Substitutions in a minibinder against a Paenibacillus DUF4304 protein

Our target is a DUF4304 domain-containing protein from Paenibacillus: MDNKTELKASDLRQLAIDKIIATPFLNDFKYLKSRKVLKKENKEFIFEICFGATKYSALKVYITVESKSIKKKYSTGACFHSELIALTKKYMGNRDYLVSTEAERERVIQEIMADIYIFALPFFKRFEQVETLAEQVHKSGFLPHRKRFDKFNPLTKRFIDFYYQGE

We start from this minibinder: NLMEEVQSKFDGGDKTMEDLEAAVKVTIDKVKASDSPLAAKTAKKLKKLLKEVKKAIEESKDKSEEEKEDIKYQYLTKLMTILFPFVFNQ

Predicted complex (target, then binder):
């Protein structure tokens, strides 16, 4: 294990968090420093954007949605979890936001910020209309470009079981 | 902001690829009129996108409405991706 790589990943993560926290379109999120998480909630759901890094100078960003009602019933509230890059159509597998130079580092941070704005925030907004969302998820999963995966995902099934009123 | 304007036009779901072509043209004009140091670079990327949208319209004539909607979403996403640094990094 190369400790130099882990320290560099930690620095990259903190640089990304510092820039993202400063952006106005995330000012309704609260930053939880100990967990490295931007958190927002409404009456029913908790929305999280979690930051991590790997030893290969990659930046990881995770999107999590937790249901307060599901948590009460099942002791865990998770109903959606994914890497941010998987919400985009850029890559169909596990790929990271990769950095190879100092200039590339800044480009990747800007790419993460754009992907949050274009994909994550509208995705979270769907949870404001839970009945409509549950119908959509029952029909085609959370994300159209991966509806087969969503159909067999236990978190998706739990969300449907709890919120879908059809039939 | 300009991304919100574009996004709100397409929230209704009744817009076509031709409507997207028109939105790209309007967006080019608005970007060129701005004082942003990113205007020239952004307009160049948008002109390239406009060519791609025109080609996609021709190639999608015989496709289903579902397929046309997927293509429209793909190009709307490209438009928003080009606009992001222009809107937030000036």
């Amino acid at each position: 294990m190369d400790n130099k790589t882990e320290l560099k990943a930690s620095d990259l993560r903190q640089l990304a968090i510092d820039k993202i926290i400063a952006t106005p379109f995330l000012n309704d999120f609260k930053y939880l420093k100990s967990r490295k998480v931007l958190k927002k909630e409404n009456k029913e759901f908790i929305f999280e954007i979690c930051f991590g890094a790997t030893k290969y100078s990659a930046l990881k960003v995770y999107i999590t949605v937790e249901s307060k009602s599901i948590k009460k019933k099942y002791s865990t509230g998770a109903c959606f979890h994914s890497e941010l890059i998987a919400l985009t159509k850029k890559y169909m597998g596990n790929r990271d936001y990769l950095v190879s130079t100092e200039a590339e580092r800044e480009r990747v941070i800007q790419e993460i910020m754009a992907d949050i704005y274009i994909f994550a925030l509208p995705f979270f907004k769907r949870f404001e209309q839970v009945e409509t969302l549950a119908e959509q998820v029952h029909k085609s999963g959370f994300l159209p470009h991966r509806k087969r995966f969503d159909k067999f995902n236990p978190l998706t099934k739990r969300f449907i079981d709890f919120y879908y009123q059809g039939e | 902001n300009l991304m919100e304007e574009v996004q709100s036009k397409f929230d209704g779901g009744d817009k076509t690829m031709e409507d997207l072509e028109a939105a790209v043209k309007v967006t080019i004009d608005k970007v060129k009129a701005s004082d942003s140091p990113l205007a020239a670079k952004t307009a160049k990327k948008l002109k390239k996108l406009l060519k791609e949208v025109k080609k996609a319209i021709e190639e999608s004539k015989d496709k289903s409405e579902e397929e046309k909607e997927d293509i429209k979403y793909q190009y709307l996403t490209k438009l928003m991706t080009i606009l992001f640094p222009f809107v937030f990094n000036q």

Every structure and outcome here comes from comparing computer predictions of the complex, and none is measured.

With Y73→K and F88→Y introduced in the binder's fourth helix, predicted affinity holds steady. The lysine gives up the old tyrosine's contact with target K89, while Y88 still lies against target F25 and Y117. The binder shifts position, to no net benefit, so the starting design remains our parent, the one we build on.

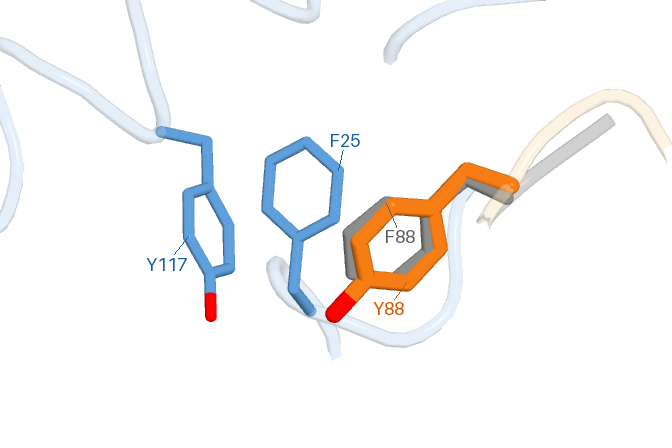
F88→Y beside target F25 and Y117, with the old side chain gray, the new one orange and target residues blue. Only one of the repeated predictions is pictured each time, with dashes for its possible hydrogen bonds; only those that persist from model to model count as bonds in the text.

F84→Q in the binder: likely a poorer binder than the parent, as modelled. F84 sits among target F25, M113, A114 and Y117, and with glutamine the binder has no reliable placement. A polar amide probably suits this hydrophobic patch poorly.

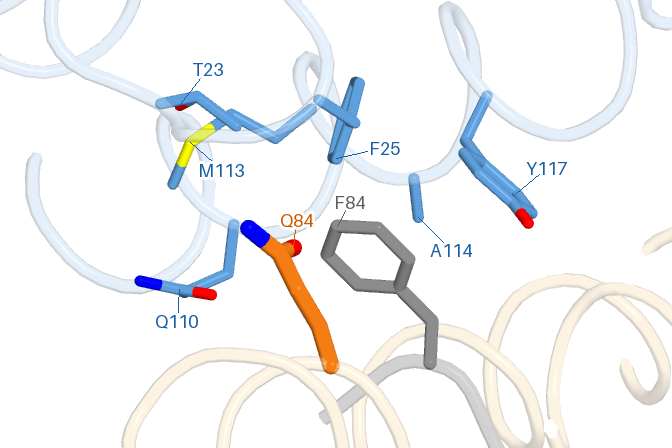
F84→Q among target F25, M113, A114 and Y117.

The N1→Y, T81→S variant shows far poorer predicted binding. In the parent, N1 only grazes target Y117, and T81 only grazes target I118. Such light contacts don't explain why the variant fails to dock convincingly, and we can't separate the two substitutions.

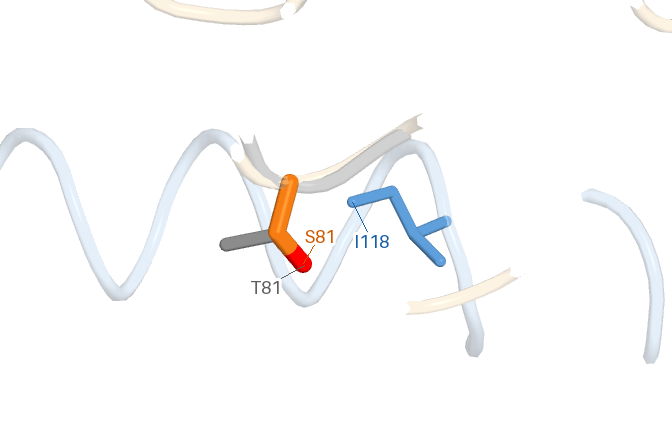
T81→S near target I118, with the variant laid onto the parent's pose.

With F88→Y alone, computed affinity is about unchanged, and we keep the parent. Either ring rests on target F25 and Y117, so the added hydroxyl seems tolerated. A salt bridge appears between binder E66 and target K147, without an overall gain.

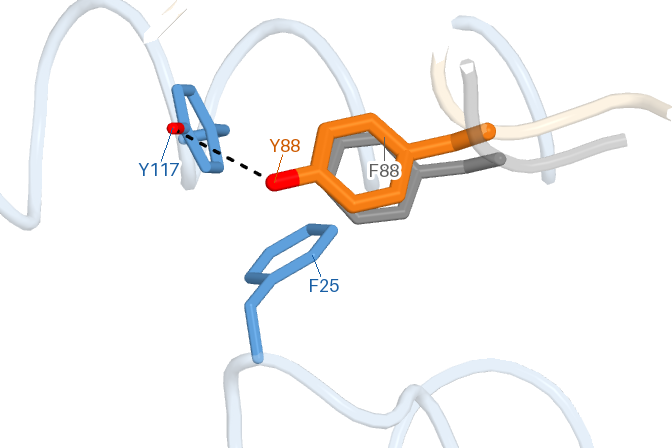
F88→Y against target F25 and Y117.

Q7→M, in the binder's first helix: a poorer binder than the parent, by prediction. Q7 just brushes target P122, and with methionine the binding arrangement becomes uncertain. The amide may matter, though that faint contact doesn't tell us why.

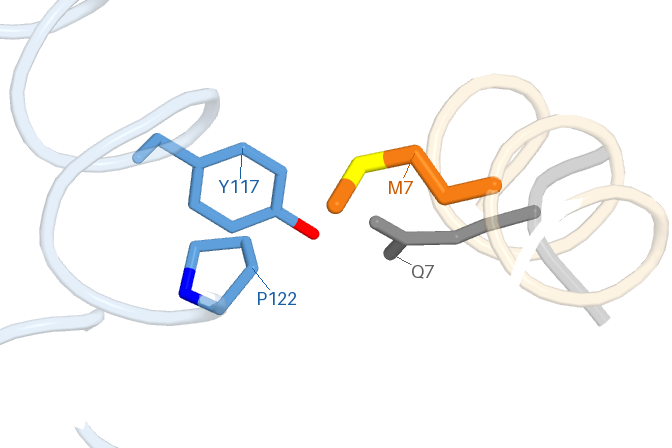
Q7→M near target Y117 and P122.

The E4→Y variant shows weaker modelled binding. Binder E4 lies at the fringe of target Y117. We might imagine two tyrosines stacking, but no trustworthy complex emerges, and the cause stays open.

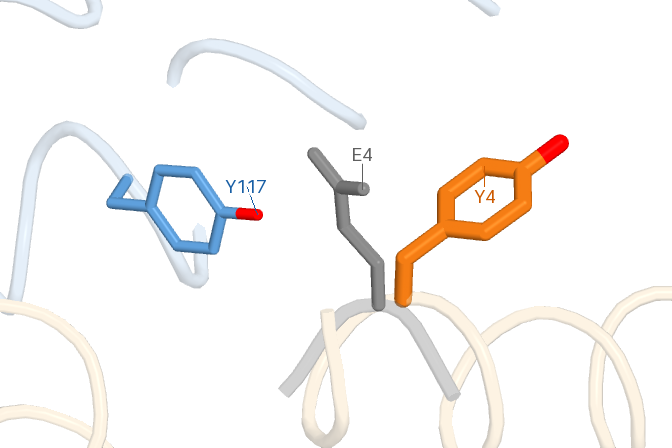
E4→Y beside target Y117.

With F88→I introduced, expected affinity falls. The parent's ring meets target F25 and Y117, whereas this variant finds no clear position. Since tyrosine is tolerated here, a flat ring probably fits better than a shorter, branched chain.

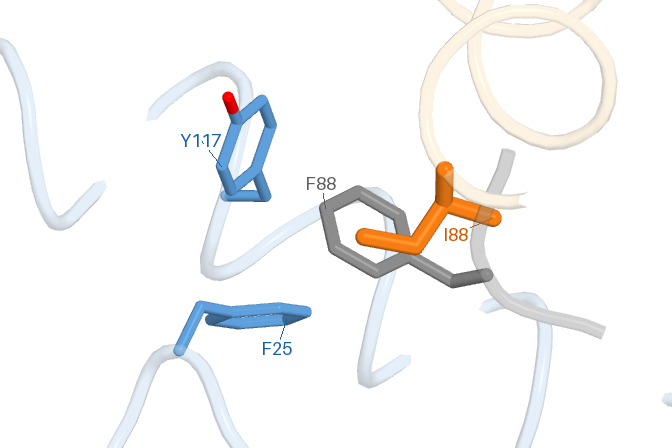
F88→I beside target F25 and Y117.

D70→R, in the fourth helix: predicted to be a far better binder than the parent. Aspartate has no stable partner, but arginine reaches a target loop and lies along K90, Y91 and M92. Its length probably helps, offering both a hydrocarbon stretch and a flat tip for packing. Binder Q74 now hydrogen-bonds to the backbone of target K90, and binder Q7 meets target Y117, while binder T77 and F88 leave target F119 and Y117 respectively. This becomes the parent.

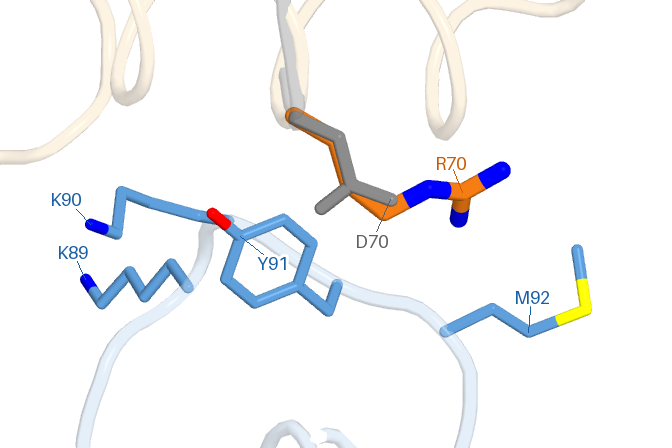
D70→R by target K89, K90, Y91 and M92, with the old binder laid onto the new pose.

The E4→I, R70→A variant shows poorer computed binding. I4 makes a backbone hydrogen bond to target Y117. Alanine keeps target K90 but loses Y91 and M92, although binder E66 picks up the latter. Lost reach is a plausible cause, but I4 could contribute.

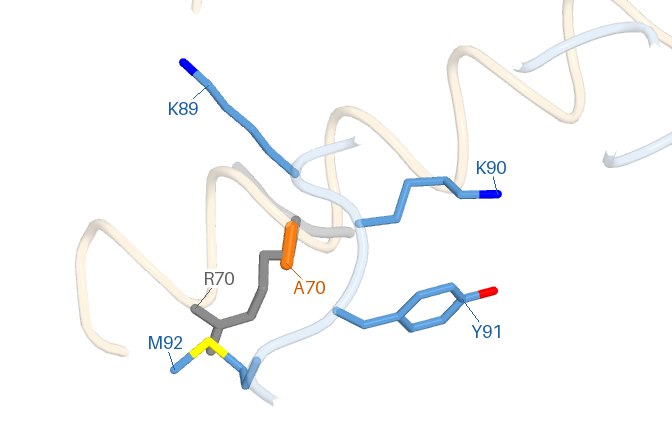
R70→A facing target K90, Y91 and M92.

With Q7→F and T77→I introduced, predicted affinity drops sharply. In the parent, Q7 rests on target Y117 and hydrogen-bonds to its backbone, while T77 touches target E111 and hydrogen-bonds to target D115. Neither new side chain can make those bonds, which may be why the binder can no longer be placed with confidence.

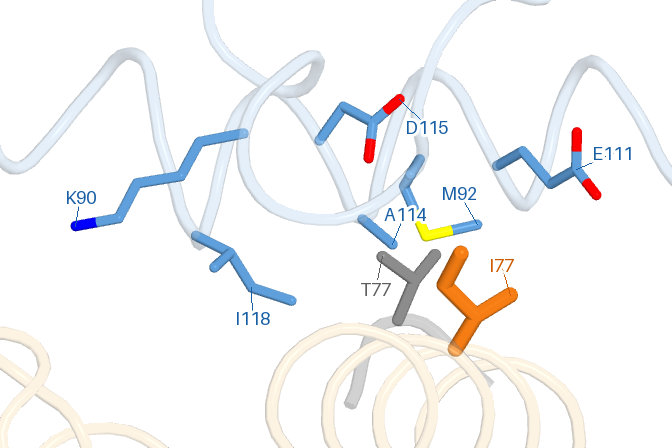
T77→I among target E111, A114, D115 and I118.

T81→I in the binder: likely better than the parent, according to the prediction. Threonine contacts target Q110, and isoleucine spans both Q110 and E111, plausibly covering the hydrocarbon stems of these polar residues. Binder Q7 gains target P122, and binder F84 trades target A114 for T23 and P24. We carry I81 forward.

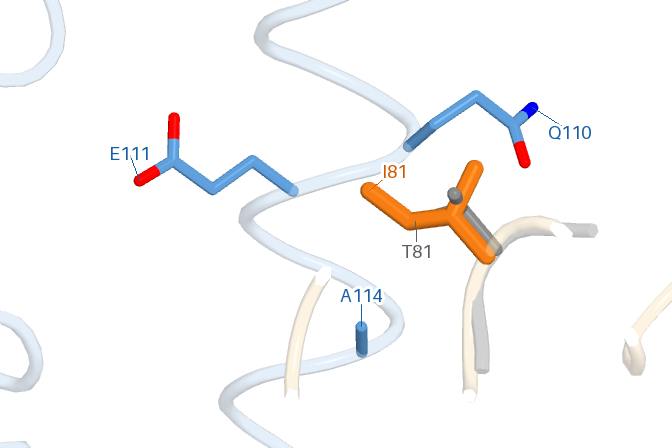
T81→I against target Q110, E111 and A114.

The I81→F variant shows much poorer modelled binding. The ring keeps target Q110 but loses E111. The hydrogen bonds from binder E4 to target Y117 and binder T77 to target D115 also go, as does binder M80's contact with that tyrosine. The ring may be too bulky, disturbing the fit beyond its own site.

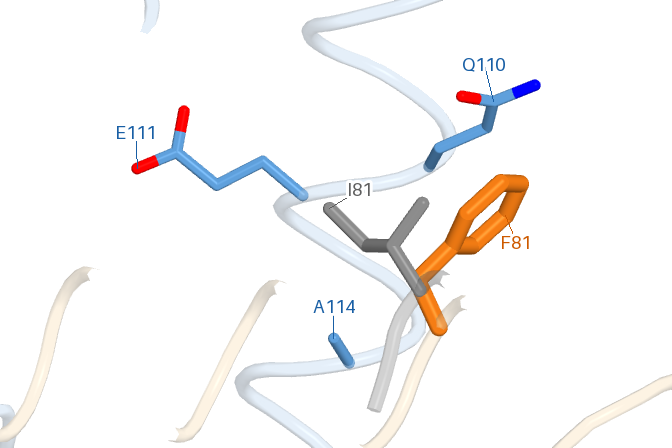
I81→F against target Q110, E111 and A114.

With Q7→W and E69→D introduced, computed affinity falls steeply. Tryptophan keeps target P122 but exchanges Y117 for I118. Binder T77 loses its bond to target D115, and binder F84 slips from target T23 and P24 to A114. Either acid at binder position 69 hardly reaches target K89, so we suspect the tryptophan, without having isolated it.

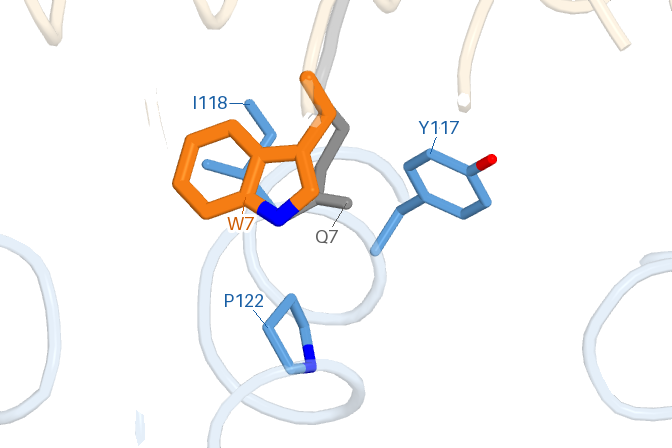
Q7→W near target Y117, I118 and P122.

Q74→R with F84→M: expected to bind better than the parent. R74 preserves the packing and backbone hydrogen bond with target K90, and adds Y91. M84 keeps target F25 and M113, and swaps T23 and P24 for Q110 and A114. Longer reach along the loop, a flexible fit against the target helix, or both may be responsible. Both substitutions pass into the parent.

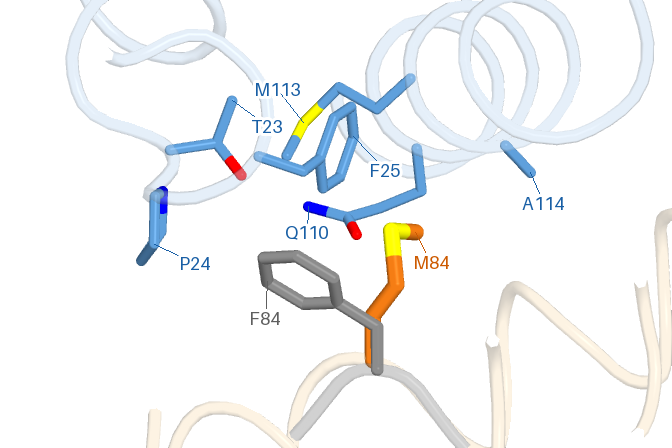
F84→M among target T23, P24, F25, Q110, M113 and A114.

The M3→W, Q90→G variant shows reduced predicted binding. Tryptophan adds target I118 to methionine's contact with Y117, but binder E4 and Q7 lose their holds on that tyrosine, perhaps through crowding. New contacts elsewhere don't compensate. Binder position 90 has no lasting partner in either form.

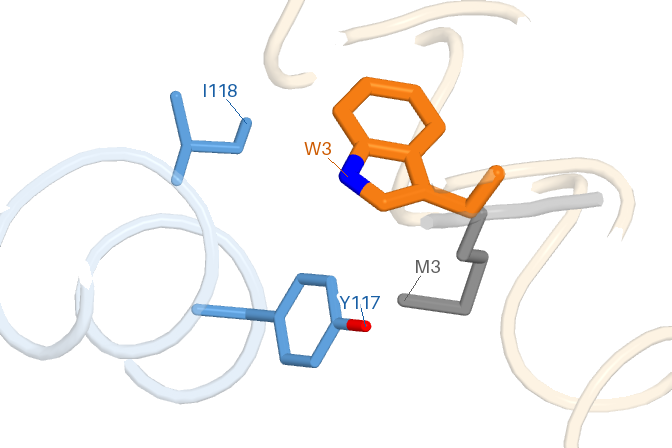
M3→W beside target Y117 and I118.

With I81→K and F88→L introduced, modelled affinity declines. Lysine still spans target Q110 and E111, but leucine holds only target P24, where phenylalanine also covers F25. Binder M84 loses target Q110 too. This fits a preference for a ring at 88, though the lysine may share the blame.

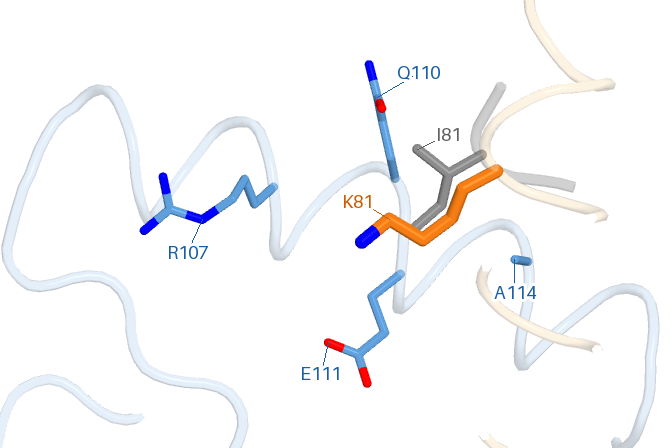
I81→K near target R107, Q110, E111 and A114.

N1→F with M84→W: a far poorer binder than the parent, as computed. Binder position 1 loses its faint touch on target Y117. Tryptophan keeps target F25 and M113 and gains T23, but gives up Q110 and A114. It is probably too large for this patch, although we don't see it alone.

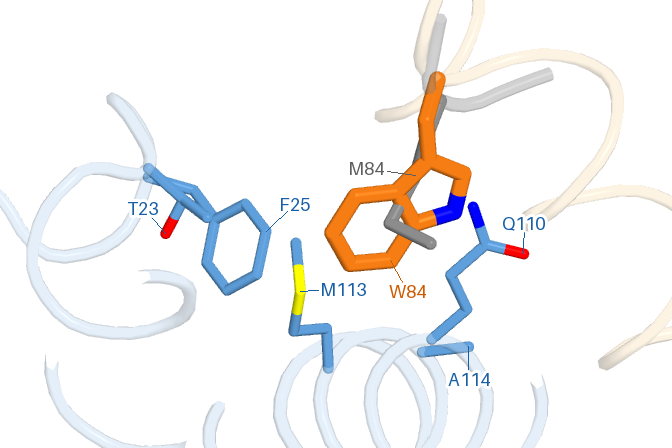
M84→W among target T23, F25, Q110, M113 and A114.

The best design overall carries D70→R, Q74→R, T81→I and F84→M. Its interface is confidently modelled, and it is predicted to bind far better than the start: NLMEEVQSKFDGGDKTMEDLEAAVKVTIDKVKASDSPLAAKTAKKLKKLLKEVKKAIEESKDKSEEEKERIKYRYLTKLMIILMPFVFNQ

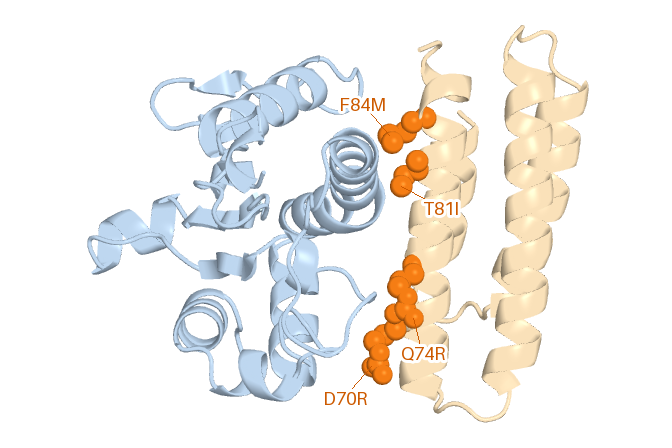
The whole final complex, with the target pale blue, the binder pale orange and the side chains that differ from the start as orange spheres.

So what does this target want? The predictions favor an interface carried mainly by the binder's fourth helix. Against the target's K90 to M92 loop they favor arginine at 70, the clearest single gain. Against target Q110 and E111 they favor isoleucine at 81. Around target F25 they favor a moderately sized hydrophobic residue at 84 and an aromatic ring at 88, with methionine at 84 supported only together with arginine at 74.

They also favor keeping binder T77 bonded to target D115, and binder M3, E4 and Q7 around target Y117, though the evidence for 3 and 77 comes from paired substitutions. They argue against phenylalanine at 81, glutamine at 84, isoleucine at 88 and, less directly, tryptophan at 84. And they caution against bigger or greasier side chains on the first helix, since every variant carrying one is predicted to bind more weakly.